Client: The phosphate-carrying histidine is the landmark of this site on my target, a bacterial HPr family phosphocarrier protein.

The target is: MRAATTTIVNRLGLHARPAMTFVEEASRFIAEITVRKCCEGETVDGKSILQMLMLAGTCGTLIEITADGTDENDALAALVRLVELRFGEDE

My starting nanobody is: QVQLVESGGGLVQAGGSLRLSCVVSGSYSRLLYMGWYRQAPGKQRELVAAIDEYDDTAYVDSVKGRFTISKDNAKKTVYLQMNSLKPEDTADYFCNLELWDGELQSVWGQGTQVTVSS

Backbone model:
């Protein structure tokens, strides 16, 4: 099991498009993926569109991504990069 | 072309119940989720409840245990059963459909007003 923290940096935060982009990328990996806001302790399934939407991450929110499985390192690296690149949004 | 029509809003006393309906017309290739959002005057629209293609549901904490989202595929209708209503639930309620057809499509209804008096 590996974990990393990263900050949501796209202007609109974790709305439907970034949430789905995250879920699609996470679903490419065997590892279990969970996400939480660092201050609240509540975790969500990173492969569930509904749970990712309910996280309600805004721009500036610090999140923790946890990956647990055979490809956990590759999954974590890919997902952290996706967040850092603003989920592919220009702003 | 997909269209959504909400109904069931109205005025209700605190502690009361309402059932919102959202009728979906048209056809689509893949449903990601259906949701209910609400917007109070001067505030941002916020998600209230959602149901996905696998019938899994999710709710914001402020409505858990009070609201239930469900769907009837035969009637192409999604419901929001709202029990134990509070004045802070007063808002315009909007049905939302998120579709995937090679790209994300968001479809919104016109809204139905819910007013909860104390």
């Amino acid at each position: 099991m590996r974990a990393a923290t990263t900050t949501i940096v796209n202007r609109l935060g974790l709305h439907a498009r970034p949430a789905m982009t995250f879920v699609e990328e996470a679903s490419r990996f065997i590892a279990e993926i969970t996400v939480r806001k660092c201050c609240e302790g509540e975790t969500v399934d990173g492969k569930s569109i509904l749970q990712m939407l309910m996280l309600a991450g805004t721009c500036g929110t610090l999140i923790e991504i946890t990956a647990d499985g055979t490809d956990e390192n590759d999954a974590l690296a890919a997902l952290v990069r996706l967040v850092e690149l603003r989920f592919g949004e220009d702003e | 072309q997909v269209q959504l029509v909400e109904s069931g809003g109205g005025l209700v006393q605190a502690g009361g119940s309402l059932r919102l309906s959202c009728v979906v017309s048209g056809s689509y290739s893949r449903l990601l989720y259906m949701g209910w959002y609400r917007q109070a005057p001067g505030k941002q629209r916020e998600l209230v409840a959602a149901i996905d293609e696998y019938d899994d549901t999710a709710y914001v904490d402020s409505v858990k245990g009070r609201f239930t989202i469900s769907k009837d595929n035969a009637k192409k209708t999604v419901y929001l059963q709202m029990n134990s209503l509070k004045p802070e639930d007063t808002a315009d309620y909007f049905c939302n459909l998120e579709l995937w057809d090679g790209e994300l499509q968001s479809v919104w209804g016109q809204g139905t007003q819910v007013t909860v008096s104390s």

Consultant: That is the target's His15, numbering sequentially along each chain, with no antibody scheme. Every structure and binding effect here is inferred by computation, not observed. Initially, the binder's Leu32 meets target Met20, its Leu104 meets Ala16 and Arg17, and several of its residues cover a hydrophobic patch of Ile49, Leu50, Leu53 and Met54.

Client: In the binder's CDR3, Glu98 only grazes target Ala16. Would p.Glu98Val bind more weakly or more strongly?

Consultant: More weakly, most likely. The mutant has no reliable predicted pose, so contacts cannot explain why. The start remains our working design.

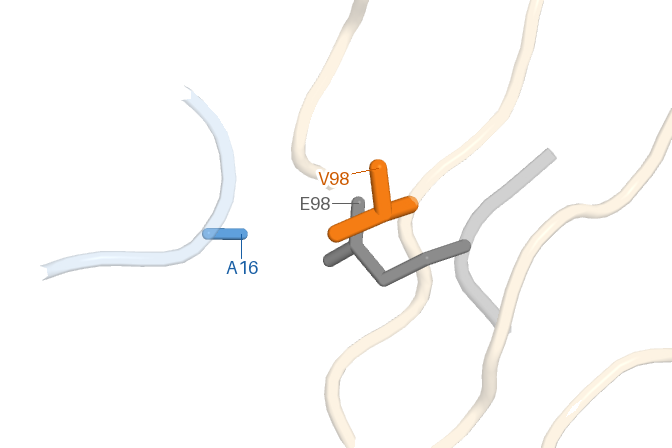
The p.Glu98Val site beside target Ala16, with the old side chain gray, the new one orange and the target's residues blue. Here and below, any dashes link polar atoms that lie close in one sampled model; only those that persist from model to model count as bonds in the text.

Client: Binder Ser106, also in CDR3, has no consistent target contact. Would p.Ser106Asn leave binding unaffected?

Consultant: No, predicted binding drops. No convincing bound arrangement emerges to suggest a cause, and serine stays.

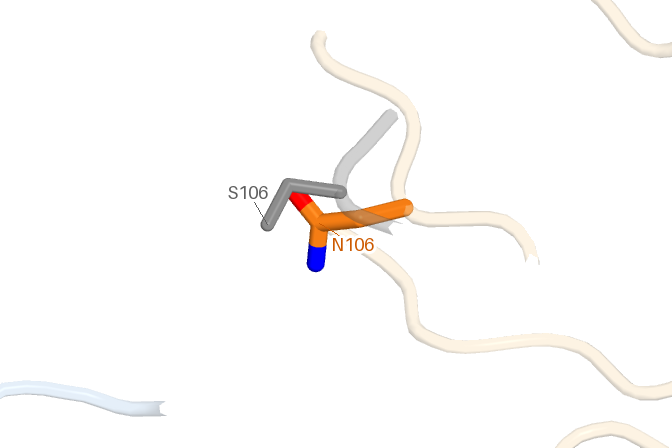
The p.Ser106Asn mutant laid onto the earlier pose, with no target residue close enough to draw.

Client: Binder Tyr33, in CDR1, rests against target Ile49, Leu50 and Leu53, and binder Leu104 against Ala16 and Arg17. Is p.Tyr33Arg with p.Leu104Asp harmful or helpful?

Consultant: Harmful, the predictions suggest, so neither is kept. The pose is uncertain. Putting charges into packing positions may be costly, but the blame cannot be divided.

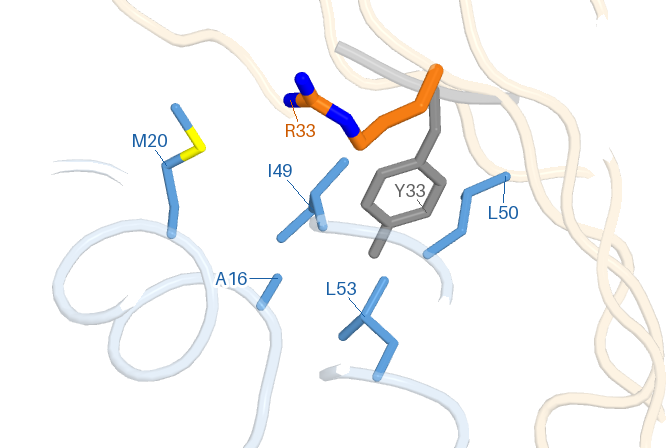
The p.Tyr33Arg site, laid onto the earlier pose, with target Ala16, Met20, Ile49, Leu50 and Leu53.

Client: Binder Glu98 and Trp100 just brush target Ala16 and Glu24, respectively. Does p.Glu98Val with p.Trp100Arg impair binding?

Consultant: No, it improves predicted binding, and both enter the working design. Val98 settles against target Ala16 and Met20, while Arg100 forms a salt bridge with target Glu24. Since valine alone fares worse, the charge pair may anchor the loop where valine can fit. Arginine is not tested alone, however.

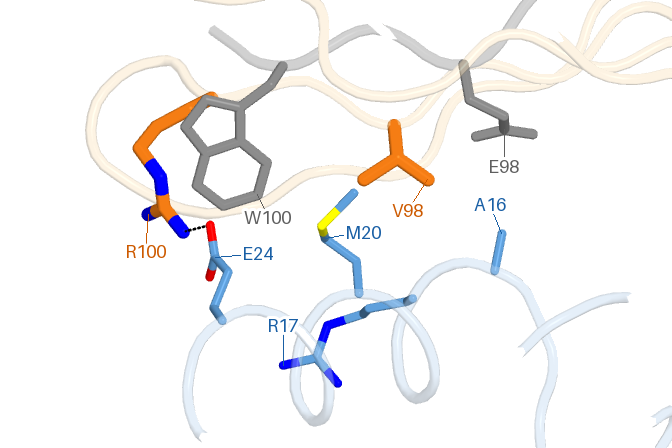
The p.Glu98Val and p.Trp100Arg sites with target Ala16, Arg17, Met20 and Glu24.

Client: Binder Ser106 now skims target Arg17. In this setting, would p.Ser106Asn bind more weakly or more strongly?

Consultant: More weakly, by prediction, so serine stays. Asn106 does lie against target Arg17, but closer contact need not be favorable; a polar amide may shed water without adequate compensation.

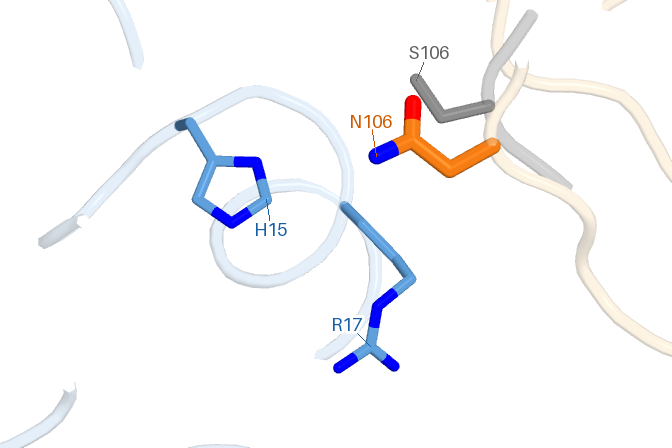
The p.Ser106Asn site with target His15 and Arg17.

Client: Binder Tyr33 currently touches target Ala16, Ile49, Leu50 and Leu53. Is it true that p.Tyr33Ile leaves binding unaffected?

Consultant: Yes, predicted binding is essentially unchanged, and the working design keeps tyrosine. Ile33 retains only target Ile49 and Leu53, and binder Asp52 loses Leu50. Meanwhile, binder Tyr37 gains a hydrogen bond to the target's Ala16 backbone, and binder Val98 and Ser106 reach Arg17. Gains and losses plausibly cancel.

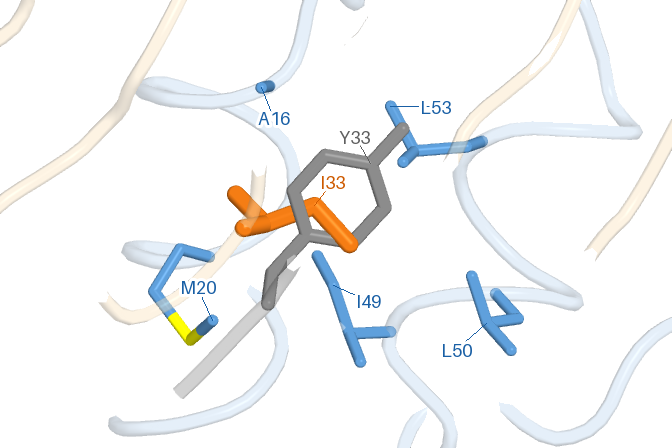
The p.Tyr33Ile site with target Ala16, Met20, Ile49, Leu50 and Leu53.

Client: In the binder's CDR2, Asp52 sits against target Leu50. Is p.Asp52Ile harmful or helpful?

Consultant: Helpful, as modelled, and it joins the working design. Ile52 contacts both target Ile49 and Leu50, which probably suit a hydrocarbon better than a carboxylate that needs water.

The wider interface shifts too. Framework Tyr37 meets target His15 and hydrogen-bonds to the Ala16 backbone, and framework Gln44 reaches target Thr58. Binder Tyr33 gives up Ile49 and Leu50, and binder Ala58 leaves Met54.

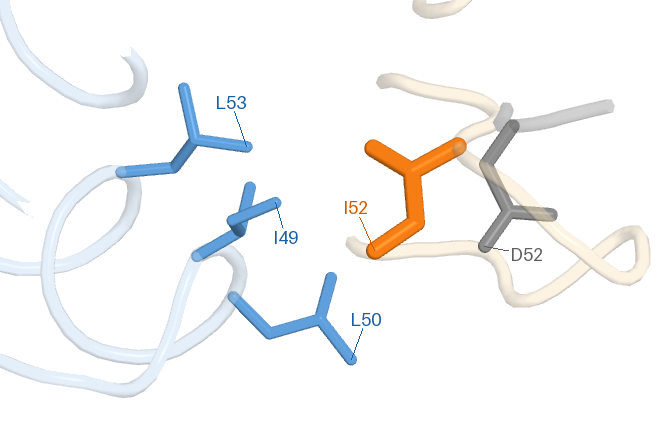
The p.Asp52Ile site, with the old binder laid onto the new pose, beside target Ile49, Leu50 and Leu53.

Client: That leaves binder Tyr33 on target Ala16 and Leu53, and binder Ser106 on Arg17. Does p.Tyr33Ile with p.Ser106Asn impair binding?

Consultant: Yes, computed binding suffers, and the pair is dropped. Ile33 touches target Ala16, Met20 and Ile49, and Asn106 stays on Arg17. Binder Ala58 regains target Met54, but binder Val98 loses Met20. Asparagine's earlier results make it a suspect, though this mutant does not isolate it.

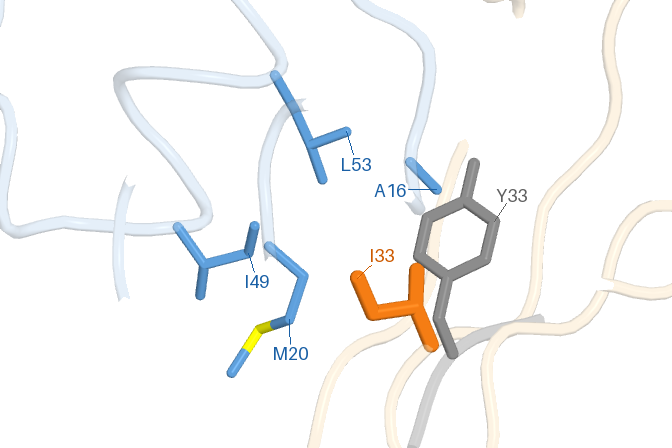
The p.Tyr33Ile site with target Ala16, Met20, Ile49 and Leu53.

Client: Binder Leu104 spans Arg17, Met20, Thr21 and Glu24 on a target helix. Would p.Leu104Ile weaken or strengthen binding?

Consultant: Weaken it, most likely, so leucine stays. In the model, Ile104 keeps only target Met20 and Glu24, although binder Tyr33 picks up Met20. Isoleucine is the same size but branches nearer the backbone, which may fit this helix less well.

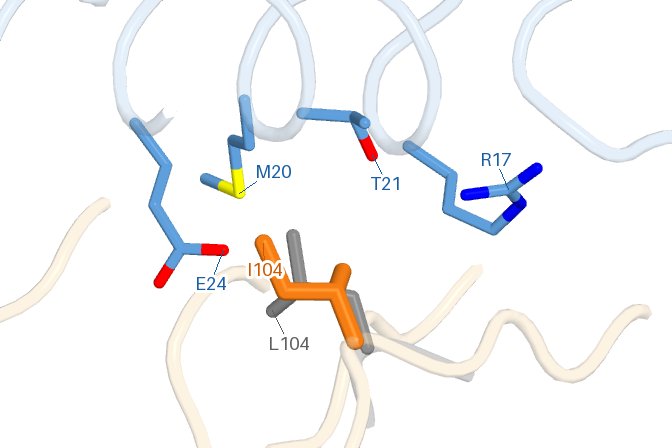
The p.Leu104Ile site with target Arg17, Met20, Thr21 and Glu24.

Client: Binder Ser106 still leans on target Arg17. Would p.Ser106Gly leave binding unaffected?

Consultant: No, binding is expected to rise, and the working design takes glycine. Gly106 scarcely reaches target Arg17, while binder Tyr33 gains Met20. Removing the side chain may relieve crowding or allow a more comfortable backbone conformation.

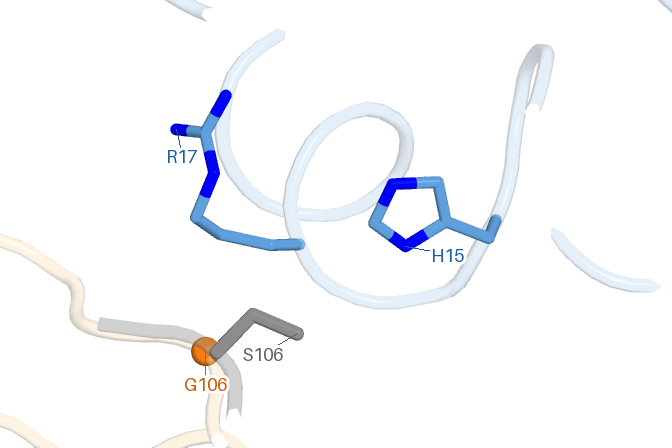
The p.Ser106Gly site with target His15 and Arg17.

Client: Binder Tyr59 grazes target Met54, and binder Leu104 now covers Met20, Thr21 and Glu24. Is p.Tyr59Met with p.Leu104Asn harmful or helpful?

Consultant: Very harmful, by prediction, and neither is retained. Met59 remains marginal at target Met54, while Asn104 trades leucine's packing for a hydrogen bond to target Glu24. That lost packing is a plausible cause, but the two mutations are not separated.

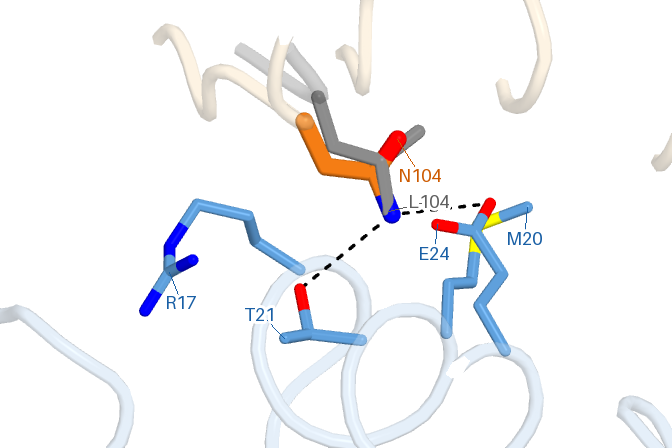
The p.Leu104Asn site with target Arg17, Met20, Thr21 and Glu24.

Client: With binder Leu104 on those same target residues, does p.Leu104Arg impair binding?

Consultant: Yes, predicted binding is badly impaired, so leucine stays. Arg104 contacts target Met20 and Glu24, even forming a salt bridge with the latter, but loses Thr21. Leucine's nonpolar shape seems to matter more than another charge near Glu24, which binder Arg100 already engages.

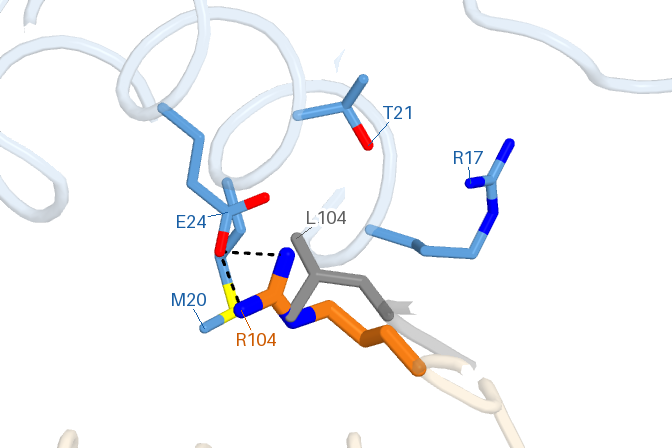
The p.Leu104Arg site with target Arg17, Met20, Thr21 and Glu24.

Client: Binder Ile52 nestles against target Ile49 and Leu50. Would p.Ile52Gly bind more weakly or more strongly?

Consultant: Far more weakly, the predictions say, and isoleucine is kept. Gly52 holds no lasting contact. Binder Tyr33 also loses target Met20 and binder Leu104 loses Thr21, though binder Ala58 recovers Met54. This suggests that isoleucine contributes hydrophobic bulk, beyond merely removing aspartate's charge.

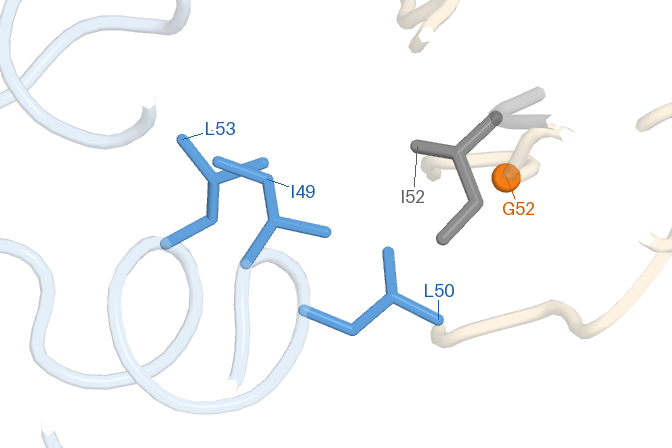
The p.Ile52Gly site with target Ile49, Leu50 and Leu53.

Client: Binder Leu104 covers target Met20, Thr21 and Glu24, while its neighbor Gln105 brushes target Arg17. Would p.Leu104Ile with p.Gln105Arg leave binding unaffected?

Consultant: No, modelled binding drops, and the working design is unchanged. Ile104 again misses target Thr21, and Arg105 hardly engages Arg17. The arginine apparently fails to make up for isoleucine's poorer fit.

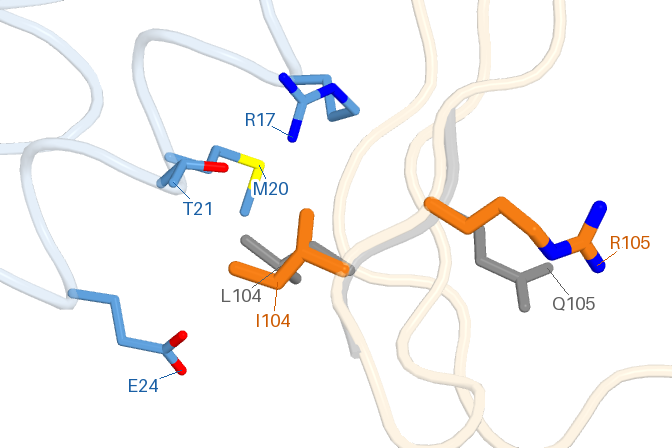
The p.Leu104Ile and p.Gln105Arg sites with target Arg17, Met20, Thr21 and Glu24.

Client: Binder Gly106 makes only glancing contact with target Arg17. Is p.Gly106Arg harmful or helpful?

Consultant: Severely harmful, as computed, so glycine stays. Without a dependable pose the reason is tentative, but a long, positive side chain could both crowd and repel target Arg17.

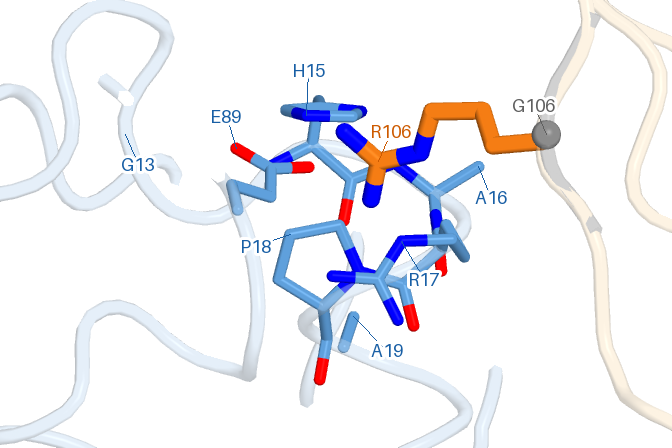
The p.Gly106Arg mutant laid onto the earlier pose, with target residues including His15, Ala16, Arg17 and Glu89.

Client: Binder Arg100 pairs with target Glu24, and binder Gly106 skims Arg17. Does p.Arg100Trp with p.Gly106Glu impair binding?

Consultant: Yes, predicted binding falls sharply, and both are discarded. No trustworthy pose emerges. The mutant removes the salt-bridging arginine and adds bulk where glycine seems preferred, so either change could be responsible.

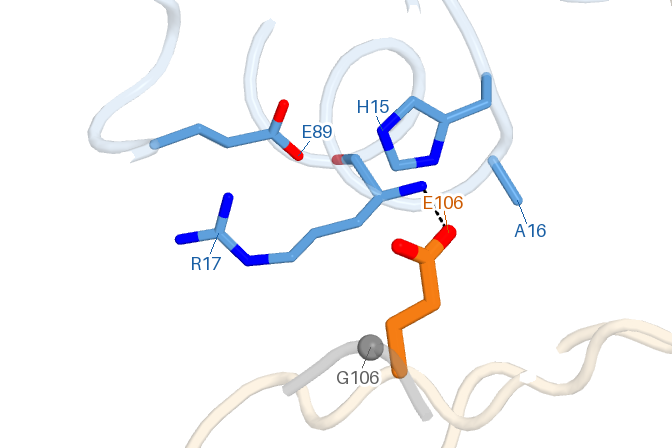
The p.Gly106Glu site with target His15, Ala16, Arg17 and Glu89.

Client: Which design comes out best overall?

Consultant: The one carrying p.Asp52Ile, p.Glu98Val, p.Trp100Arg and p.Ser106Gly. It is predicted to bind far better than the start, with a confidently modelled interface.

Its sequence is: QVQLVESGGGLVQAGGSLRLSCVVSGSYSRLLYMGWYRQAPGKQRELVAAIIEYDDTAYVDSVKGRFTISKDNAKKTVYLQMNSLKPEDTADYFCNLVLRDGELQGVWGQGTQVTVSS

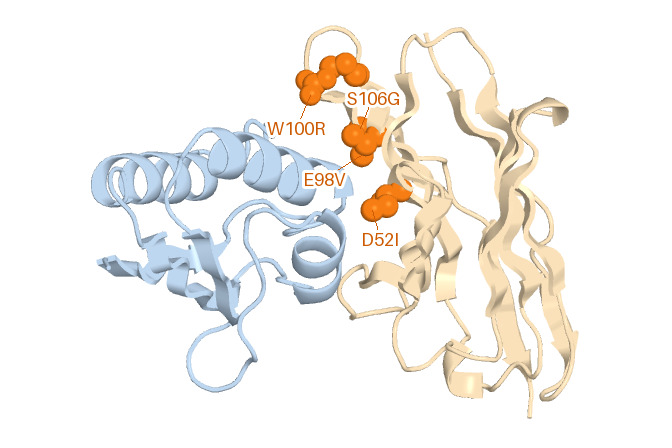
The whole final complex, with the target pale blue, the binder pale orange and side chains that differ from the start as orange spheres.

Client: So what does this target want from a binder?

Consultant: The predictions favor well-shaped nonpolar side chains on two helical patches, plus a charge pair. For the target's Ile49 and Leu50, they favor hydrophobic bulk at binder position 52, with isoleucine ahead of aspartate or glycine. Along the other helix, they favor binder Val98 on target Ala16, Arg17 and Met20, in combination with binder Arg100 opposite Glu24. Binder Leu104, covering target Met20, Thr21 and Glu24, does better than isoleucine or arginine, and position 106 does best as glycine beside target Arg17.

Binder Tyr33 bridges the patches, though isoleucine does about as well in one setting. The binder's Leu32 adds contact with target Met20, and its framework contributes Tyr37 and Trp108 around target His15, Leu47 on Leu53 and Gln44 on Thr58, none tested by mutation.

The predictions argue against emptying binder position 52, enlarging position 106, keeping Val98 without Arg100, or trading Leu104's fit for an extra polar bond.